Nanobody design against a DUF3368 domain-containing protein

Target sequence: MPVVSDSTPLIHLAKIDRLELLREFFGEIIIPEAVYRECVLEGGNSEDALAIKNAKWIKVEKISDEKLKRALMLELDEGESEAIVLAIERNAELILIDDYDGREVARALGLKVVGTIGILLKAKLLGKIKSLREELERLKATGFWLSEEFYERILKETGEL

Starting nanobody, numbered sequentially along the chain: QVQLQESGGGLVQAGGSLRLSCAASGTTLSSKDNGWYRQAPGKEREFVATIAPNGKTNYADSVKGRFTISRDNAKNTVYLQMNSLKPEDTAVYYCAVIKIDNDLKPYWGQGTQVTVSS

Predicted starting complex, target first:
């Protein structure tokens, strides 16, 4: 079953050199054209943009339902709107998305939602990373916002407090 | 709703073997990642072994070759066969069910004590 991603999980995982976790967990993932533009074309020659561009297991696909996209864009940006439409059109197993409003809309439409933190949590629990604390600190250094309360809660969940 | 019950722990001499069991109710193990973890006093909980829905396994380096994770789908039970036990294997062993969905919240068992004497 396909997995669809918004831009933020791709960008942040790439910035901490953990983009490969998505391939290990899901194999191929799909992204809409708006997400490709945000991650790759707008990223220029940055290391994260090049990593995403060179990941042959990330496929770009077009959406069909332009009316649904326009309705979603009343509250969401273009990347999020296209990612949600694509997830619906492909009967996606889940959507990778971090923004609060995007996550709430995706859930309301019956989609299963996972964020960047959830990917790192799964990696820790499956033994793919040694320290969730270290990965979360690297993620914060990329500009990813993480409340102190949530940070401590997720470390307790994995036994690192 | 979801309940995980570990059993099979106990006291064993170094070099010995134990088989841990984790019976699940309220969830189907065969469709999710299952794992064993351990925590010694004063230490962080550490990964021991996992088994995926497709049967693929992964092991911590410290137990590879000595421990084997397996699953009986008909009994909805995951096992950890522990051979060639060492004193450093002494810990509380926990099983968990890992799901990837909106909350990504693992379900944990209550733990079973394994003590390896010299």
């Amino acid at each position: 079953m396909p997995v669809v991603s918004d831009s933020t999980p791709l960008i942040h995982l790439a910035k901490i050199d953990r983009l490969e976790l998505l391939r290990e967990f899901f194999g191929e993932i799909i992204i809409p054209e708006a997400v490709y533009r945000e991650c790759v074309l707008e990223g220029g020659n940055s290391e994260d943009a090049l990593a995403i561009k060179n990941a042959k297991w990330i496929k770009v696909e077009k959406i069909s339902d332009e009316k649904l996209k326009r309705a979603l864009m009343l509250e969401l940006d273009e990347g999020e709107s296209e990612a949600i439409v694509l997830a619906i059109e492909r009967n996606a197993e889940l959507i990778l998305i971090d923004d609060y409003d995007g996550r709430e809309v995706a859930r309301a439409l019956g989609l299963k939602v996972v964020g960047t933190i959830g990917i790192l949590l799964k990696a820790k629990l499956l033994g793919k990373i040694k320290s969730l604390r270290e990965e979360l600190e690297r993620l914060k250094a990329t500009g990813f916002w993480l409340s102190e309360e949530f940070y401590e809660r997720i470390l307790k969940e994995t036994g690192e407090l | 709703q979801v309940q995980l019950q570990e059993s099979g722990g106990g006291l064993v001499q170094a070099g010995g073997s134990l088989r841990l069991s984790c019976a699940a109710s309220g969830t189907t193990l065969s469709s999710k990642d299952n794992g064993w973890y351990r925590q010694a006093p004063g230490k962080e909980r550490e990964f021991v072994a996992t088994i995926a829905p497709n049967g693929k396994t992964n092991y911590a380096d410290s137990v590879k070759g000595r421990f084997t994770i397996s699953r009986d789908n008909a009994k909805n039970t995951v096992y950890l066969q522990m051979n060639s036990l060492k004193p450093e294997d002494t810990a509380v062993y926990y099983c968990a069910v890992i799901k990837i969905d909106n909350d990504l919240k693992p379900y944990w068992g209550q733990g079973t004590q394994v003590t390896v004497s010299s």

All structures and outcomes here are computed by a structural model and remain unverified by measurement.

Round 1. T50F and P106H are tried together. In the starting nanobody, T50 in CDR2 rests against target L126, and P106 in CDR3 lies against target L125 and E157. The pair scores far below the starting design, which remains the working design. The model cannot place the variant reliably, so there are no new contacts to read. Either larger ring might crowd the target, but the two effects cannot be separated.

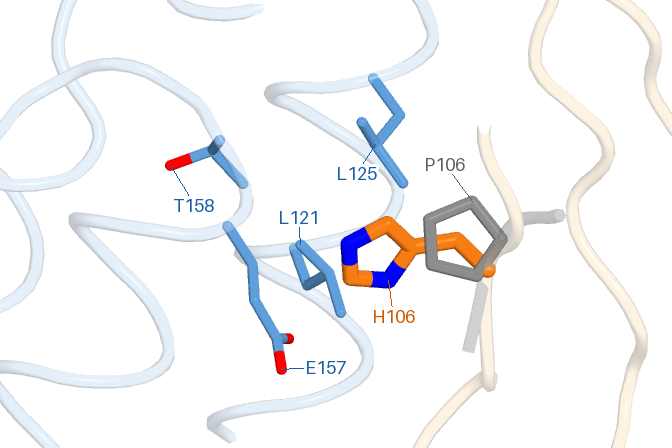
P106H near target L121, L125, E157 and T158, with the old side chain in gray, the new one in orange and target residues in blue. Only one of the repeated predictions is pictured each time, with dashes for its possible hydrogen bonds; a bond that most other predictions lack is treated as absent in the text.

Round 2. The mutations are D33E in CDR1 and N58Y in CDR2. D33 forms a salt bridge with target K122 and touches L126, while N58 hydrogen-bonds to the backbone of that same leucine. The variant is predicted to bind much worse and is dropped. Its position on the target is uncertain. Both mutations alter a polar contact that depends on reach and direction, and either could be responsible.

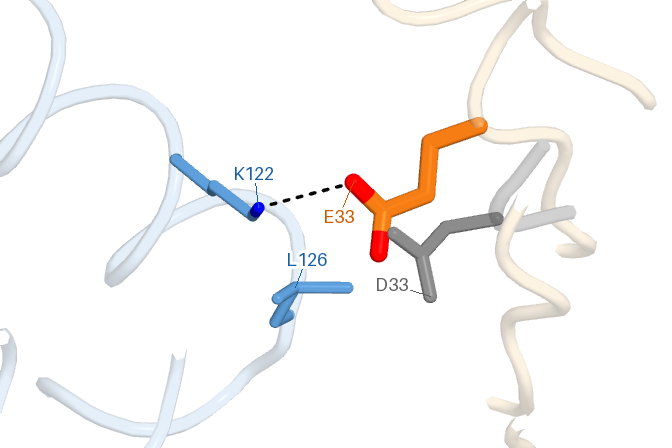
D33E beside target K122 and L126.

Round 3. CDR3 receives I98Q and L104F. I98 sits against target L125 and L126, and L104 against target V114 and G118. Together they are predicted to be tolerated, with no clear gain, and neither is kept. Q98 retains only L125, while F104 meets target F26, V114 and K122. Binder D103 now touches target G118, and binder D101 hydrogen-bonds to the backbone of target V113. The loop seems able to adjust, although a gain from one mutation could be masking a loss from the other.

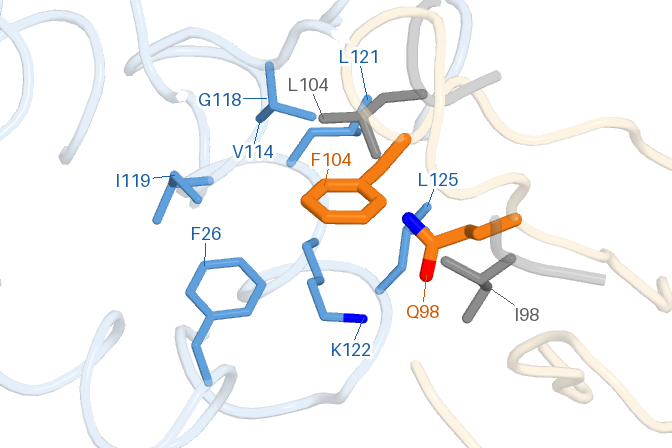
L104F and I98Q among target F26, V114, G118, I119, L121, K122 and L125.

Round 4. I98K is paired with D101N, also in CDR3. I98 contacts the target leucines 125 and 126, whereas D101 only grazes target K112, V113 and V114. This combination is computed to be strongly unfavorable and is set aside. No dependable bound arrangement emerges. A lysine at 98 would bring positive charge close to the leucines and to target K122, a plausible cost, but D101N may contribute too.

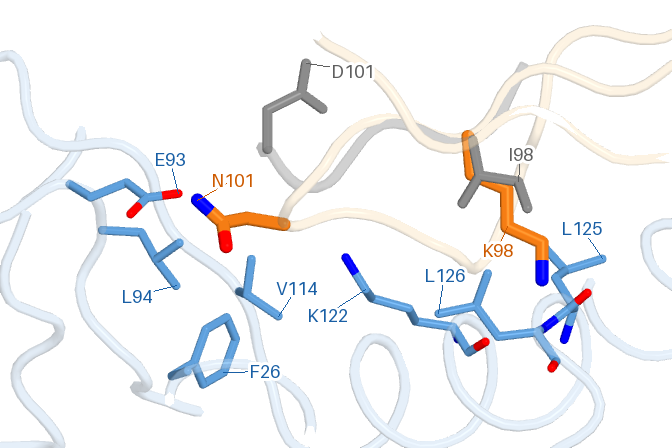
D101N and I98K, overlaid on the earlier design's pose, with target F26, E93, L94, V114, K122, L125 and L126.

Round 5. I100L changes a CDR3 residue that touches target L94, V114 and K122. It scores level with the working design, so isoleucine stays. L100 holds on to L94 and V114 and trades K122 for target F26. This largely nonpolar patch appears to accept either branching pattern.

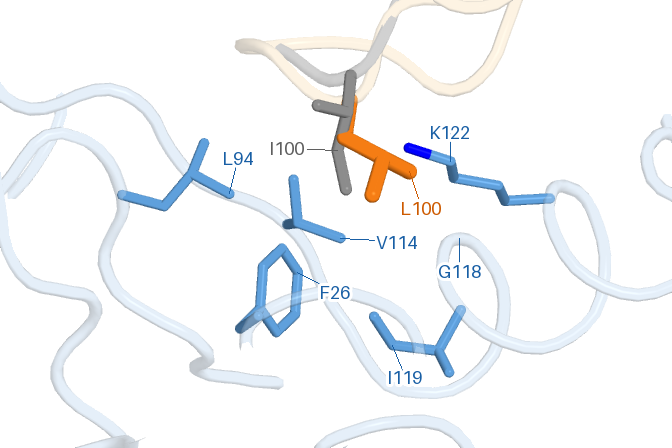
I100L with target F26, L94, V114, G118, I119 and K122.

Round 6. D103G and K105Y are made together in CDR3. D103 has no lasting contact with the target, and K105 only brushes target E157. The pair is predicted to bind better, and both mutations enter the working design. G103 lightly touches target V113 and Y105 makes no stable contact, but between them binder L104 now reaches target L121. The benefit may be indirect, perhaps because glycine lets the loop settle closer to the target helix, though this round cannot assign it to either mutation.

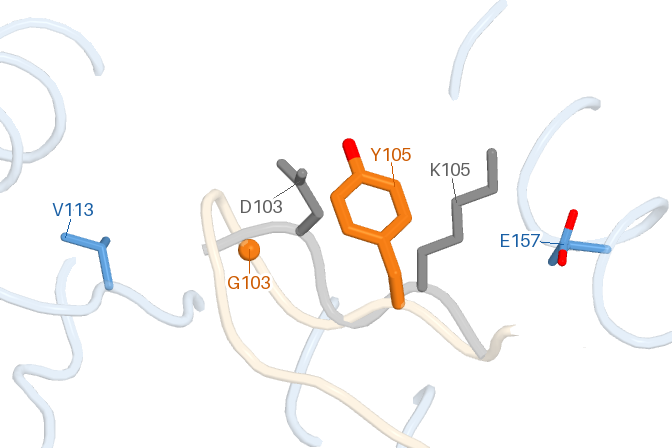
D103G and K105Y with target V113 and E157.

Round 7. I98L moves the branch point of the CDR3 side chain that lies against target L125 and L126. The mutation is expected to reduce affinity and is not adopted. L98 keeps L125 but touches target K122 in place of L126, and binder P106 loses its contact with target E157. Since the isomers are similarly hydrophobic, shape is the likely cause. Loss of L126 alone is an incomplete explanation, because the tolerated variant in round 3 loses it as well.

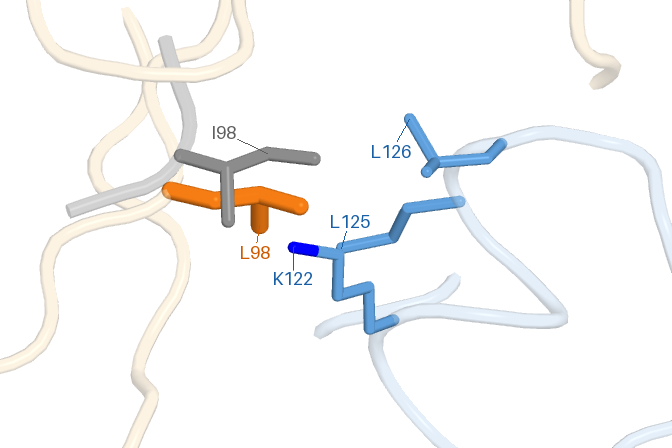
I98L beside target K122, L125 and L126.

Round 8. P106R replaces the CDR3 proline that nestles against target L125 and E157. It is predicted to be severely damaging, and proline is retained. R106 keeps both contacts and even adds a salt bridge and a hydrogen bond to E157, the latter to its backbone. Further along the loop, binder D101 forms a salt bridge with target K112, I100 shifts from target L94 and K112 to K122, and L104 leaves target G118. Proline probably holds CDR3 in a useful shape that the added charge pairs cannot make up for, which would also fit the result with histidine in round 1.

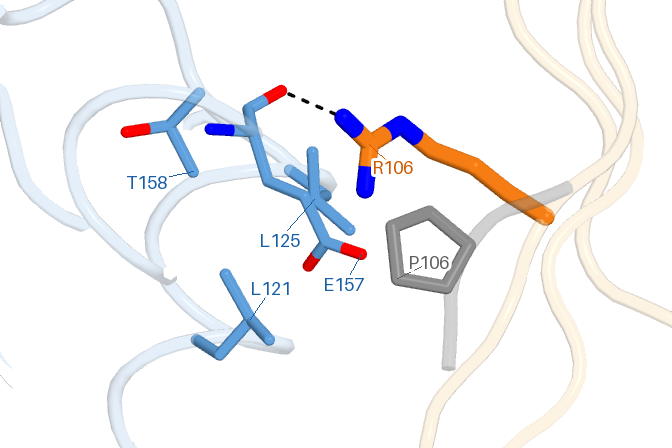
P106R near target L121, L125, E157 and T158.

Round 9. D33E is tried alone, lengthening the CDR1 side chain that pairs with target K122 and touches L126. The variant scores far below the working design and is discarded. E33 still touches L126, but the salt bridge is gone. Binder I100 also loses target V114 and binder L104 loses target L121, while framework W108 gains target E157. With the charge unchanged, the extra methylene probably carries the carboxylate out of position. This mutation could by itself account for round 2, leaving the effect of N58Y unknown.

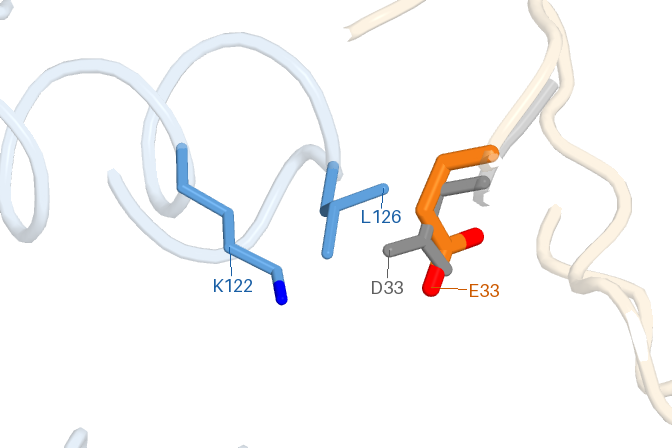
D33E with target K122 and L126.

Round 10. L104V shortens a CDR3 side chain that now contacts target V114, G118, L121 and K122. The change is computed to be favorable and joins the working design. V104 keeps all of these partners, although binder I100 loses target K112 and V114. Target G118 has no side chain, and a compact valine may sit more neatly against the helix there. The site does not seem to exclude bulk, since phenylalanine is accommodated alongside I98Q in round 3.

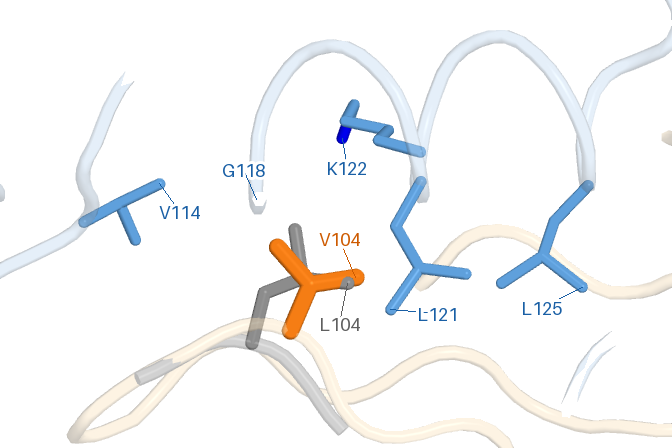
L104V among target V114, G118, L121, K122 and L125.

Round 11. L29V alters a CDR1 residue with no persistent target contact. Predicted binding is essentially unchanged, and L29 stays. V29 is likewise out of contact. Elsewhere, binder D101 gains a backbone-to-backbone hydrogen bond with target V113 and binder I98 loses target L126, shifts with no evident net effect.

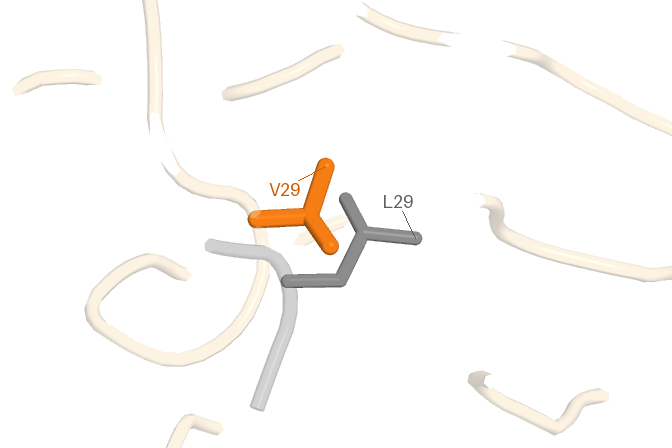
L29V, with no target residue close enough to draw.

Round 12. K56R exchanges one positive side chain for another at a CDR2 position that does not engage the target. It scores about the same as the working design and is not carried forward. R56 finds no steady partner either, as might be expected for a conservative change outside the interface.

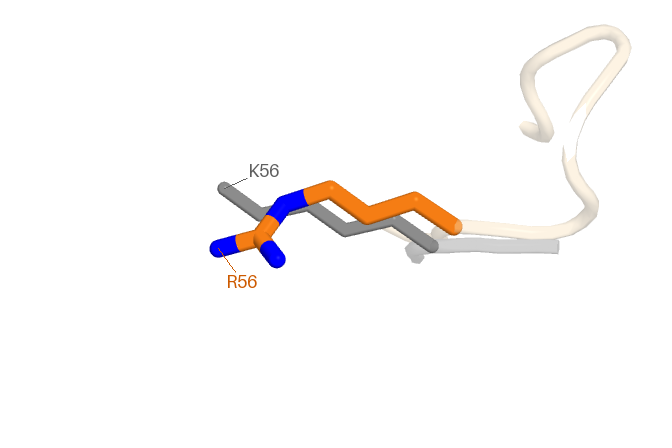
K56R, with no target residue within drawing range.

Round 13. D101G removes a CDR3 side chain that makes only glancing contact with target K112. The mutation is predicted to be tolerated but brings no advantage, so aspartate remains. G101 forms a backbone-to-backbone hydrogen bond with target V113. Aspartate can make that bond too, which suggests that the main chain matters more than the side chain here.

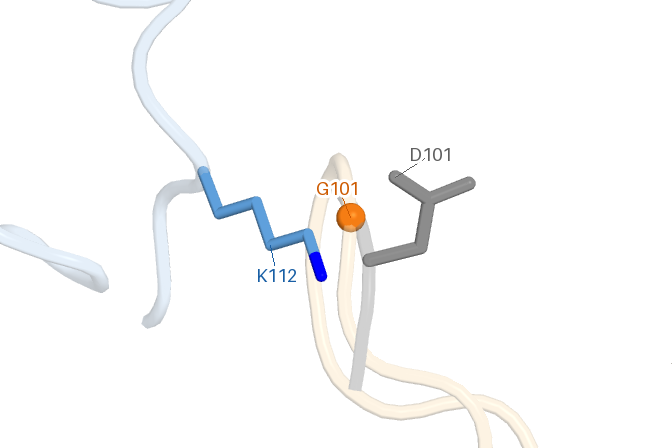
D101G beside target K112.

Round 14. Y105K restores the original lysine at a CDR3 position where tyrosine has no stable target contact. The reversion is expected to enhance affinity and becomes part of the working design. K105 has no stable contact either, but binder N102 gains a hydrogen bond to target R103, binder D101 bonds backbone to backbone with target V113, and binder I98 loses target L126. The last two shifts also occur without benefit in round 11, so the contacts explain the gain only in part. The result points to D103G as the useful mutation of round 6, although position 104 has changed in the meantime.

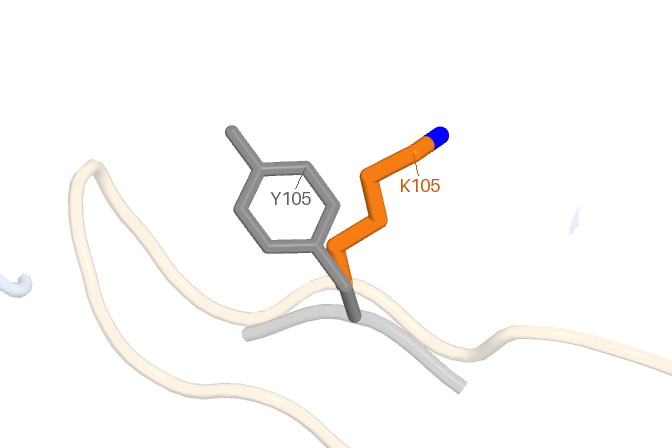
Y105K, with no target residue near enough to be shown.

Round 15. T50V swaps a hydroxyl for a methyl on the CDR2 residue resting against target L126. It scores on a par with the working design, which keeps threonine. V50 maintains the L126 contact, while framework R45 gains a backbone-to-backbone hydrogen bond with target G159 and binder K105 gains a salt bridge with target E157. A small branched side chain seems sufficient here, with or without the hydroxyl.

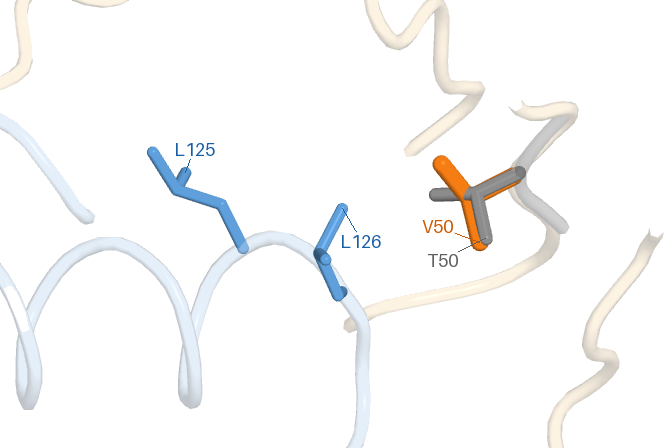
T50V next to target L125 and L126.

The best design is the one reached in round 14. It differs from the start by D103G and L104V, is predicted to bind much better, and has a confidently modelled interface.

Final sequence: QVQLQESGGGLVQAGGSLRLSCAASGTTLSSKDNGWYRQAPGKEREFVATIAPNGKTNYADSVKGRFTISRDNAKNTVYLQMNSLKPEDTAVYYCAVIKIDNGVKPYWGQGTQVTVSS

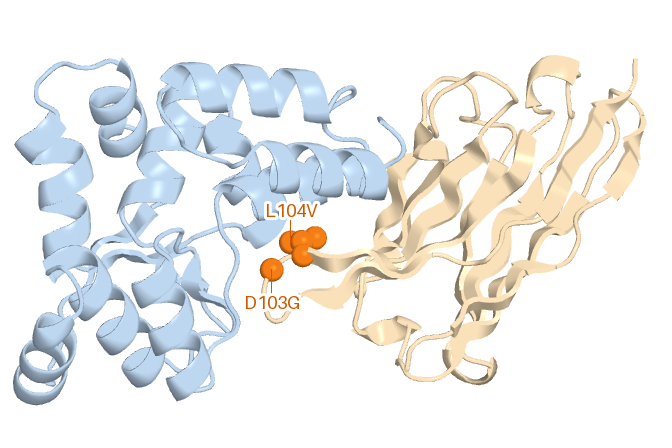
The final complex, with the target in pale blue, the nanobody in pale orange and the side chains that differ from the start as orange spheres.

The predictions favor a binder that covers the target helix running from G118 to L126 with close-fitting, mostly nonpolar side chains. Binder Y37, I98, P106 and W108 gather around target L125, while F47 and a small branched residue at 50 lie against target L126. Y37 and N58 hydrogen-bond to the backbone of those leucines, and W108 hydrogen-bonds to target E157. The aromatic framework residues Y37, F47 and W108 are never varied, so their importance is inferred from contacts alone.

The preferred side chains are aspartate at 33 for the salt bridge to target K122, isoleucine at 98, valine at 104 against target V114, G118, L121 and K122, and proline at 106. Binder D101 and G103 hydrogen-bond through their backbones to target V113, and N102 reaches target R103 and R107. Lysine is favored over tyrosine at 105, while positions 29, 50, 56, 100 and 101 accept the single substitutions tried without gain.

The predictions argue against lengthening D33, changing I98 to leucine or giving up P106 for a new salt bridge. T50F, N58Y, I98K, D101N and P106H call for caution, though each is seen only as part of an unfavorable pair. On this target, precise fit and CDR3 shape appear to count for more than added polar contacts.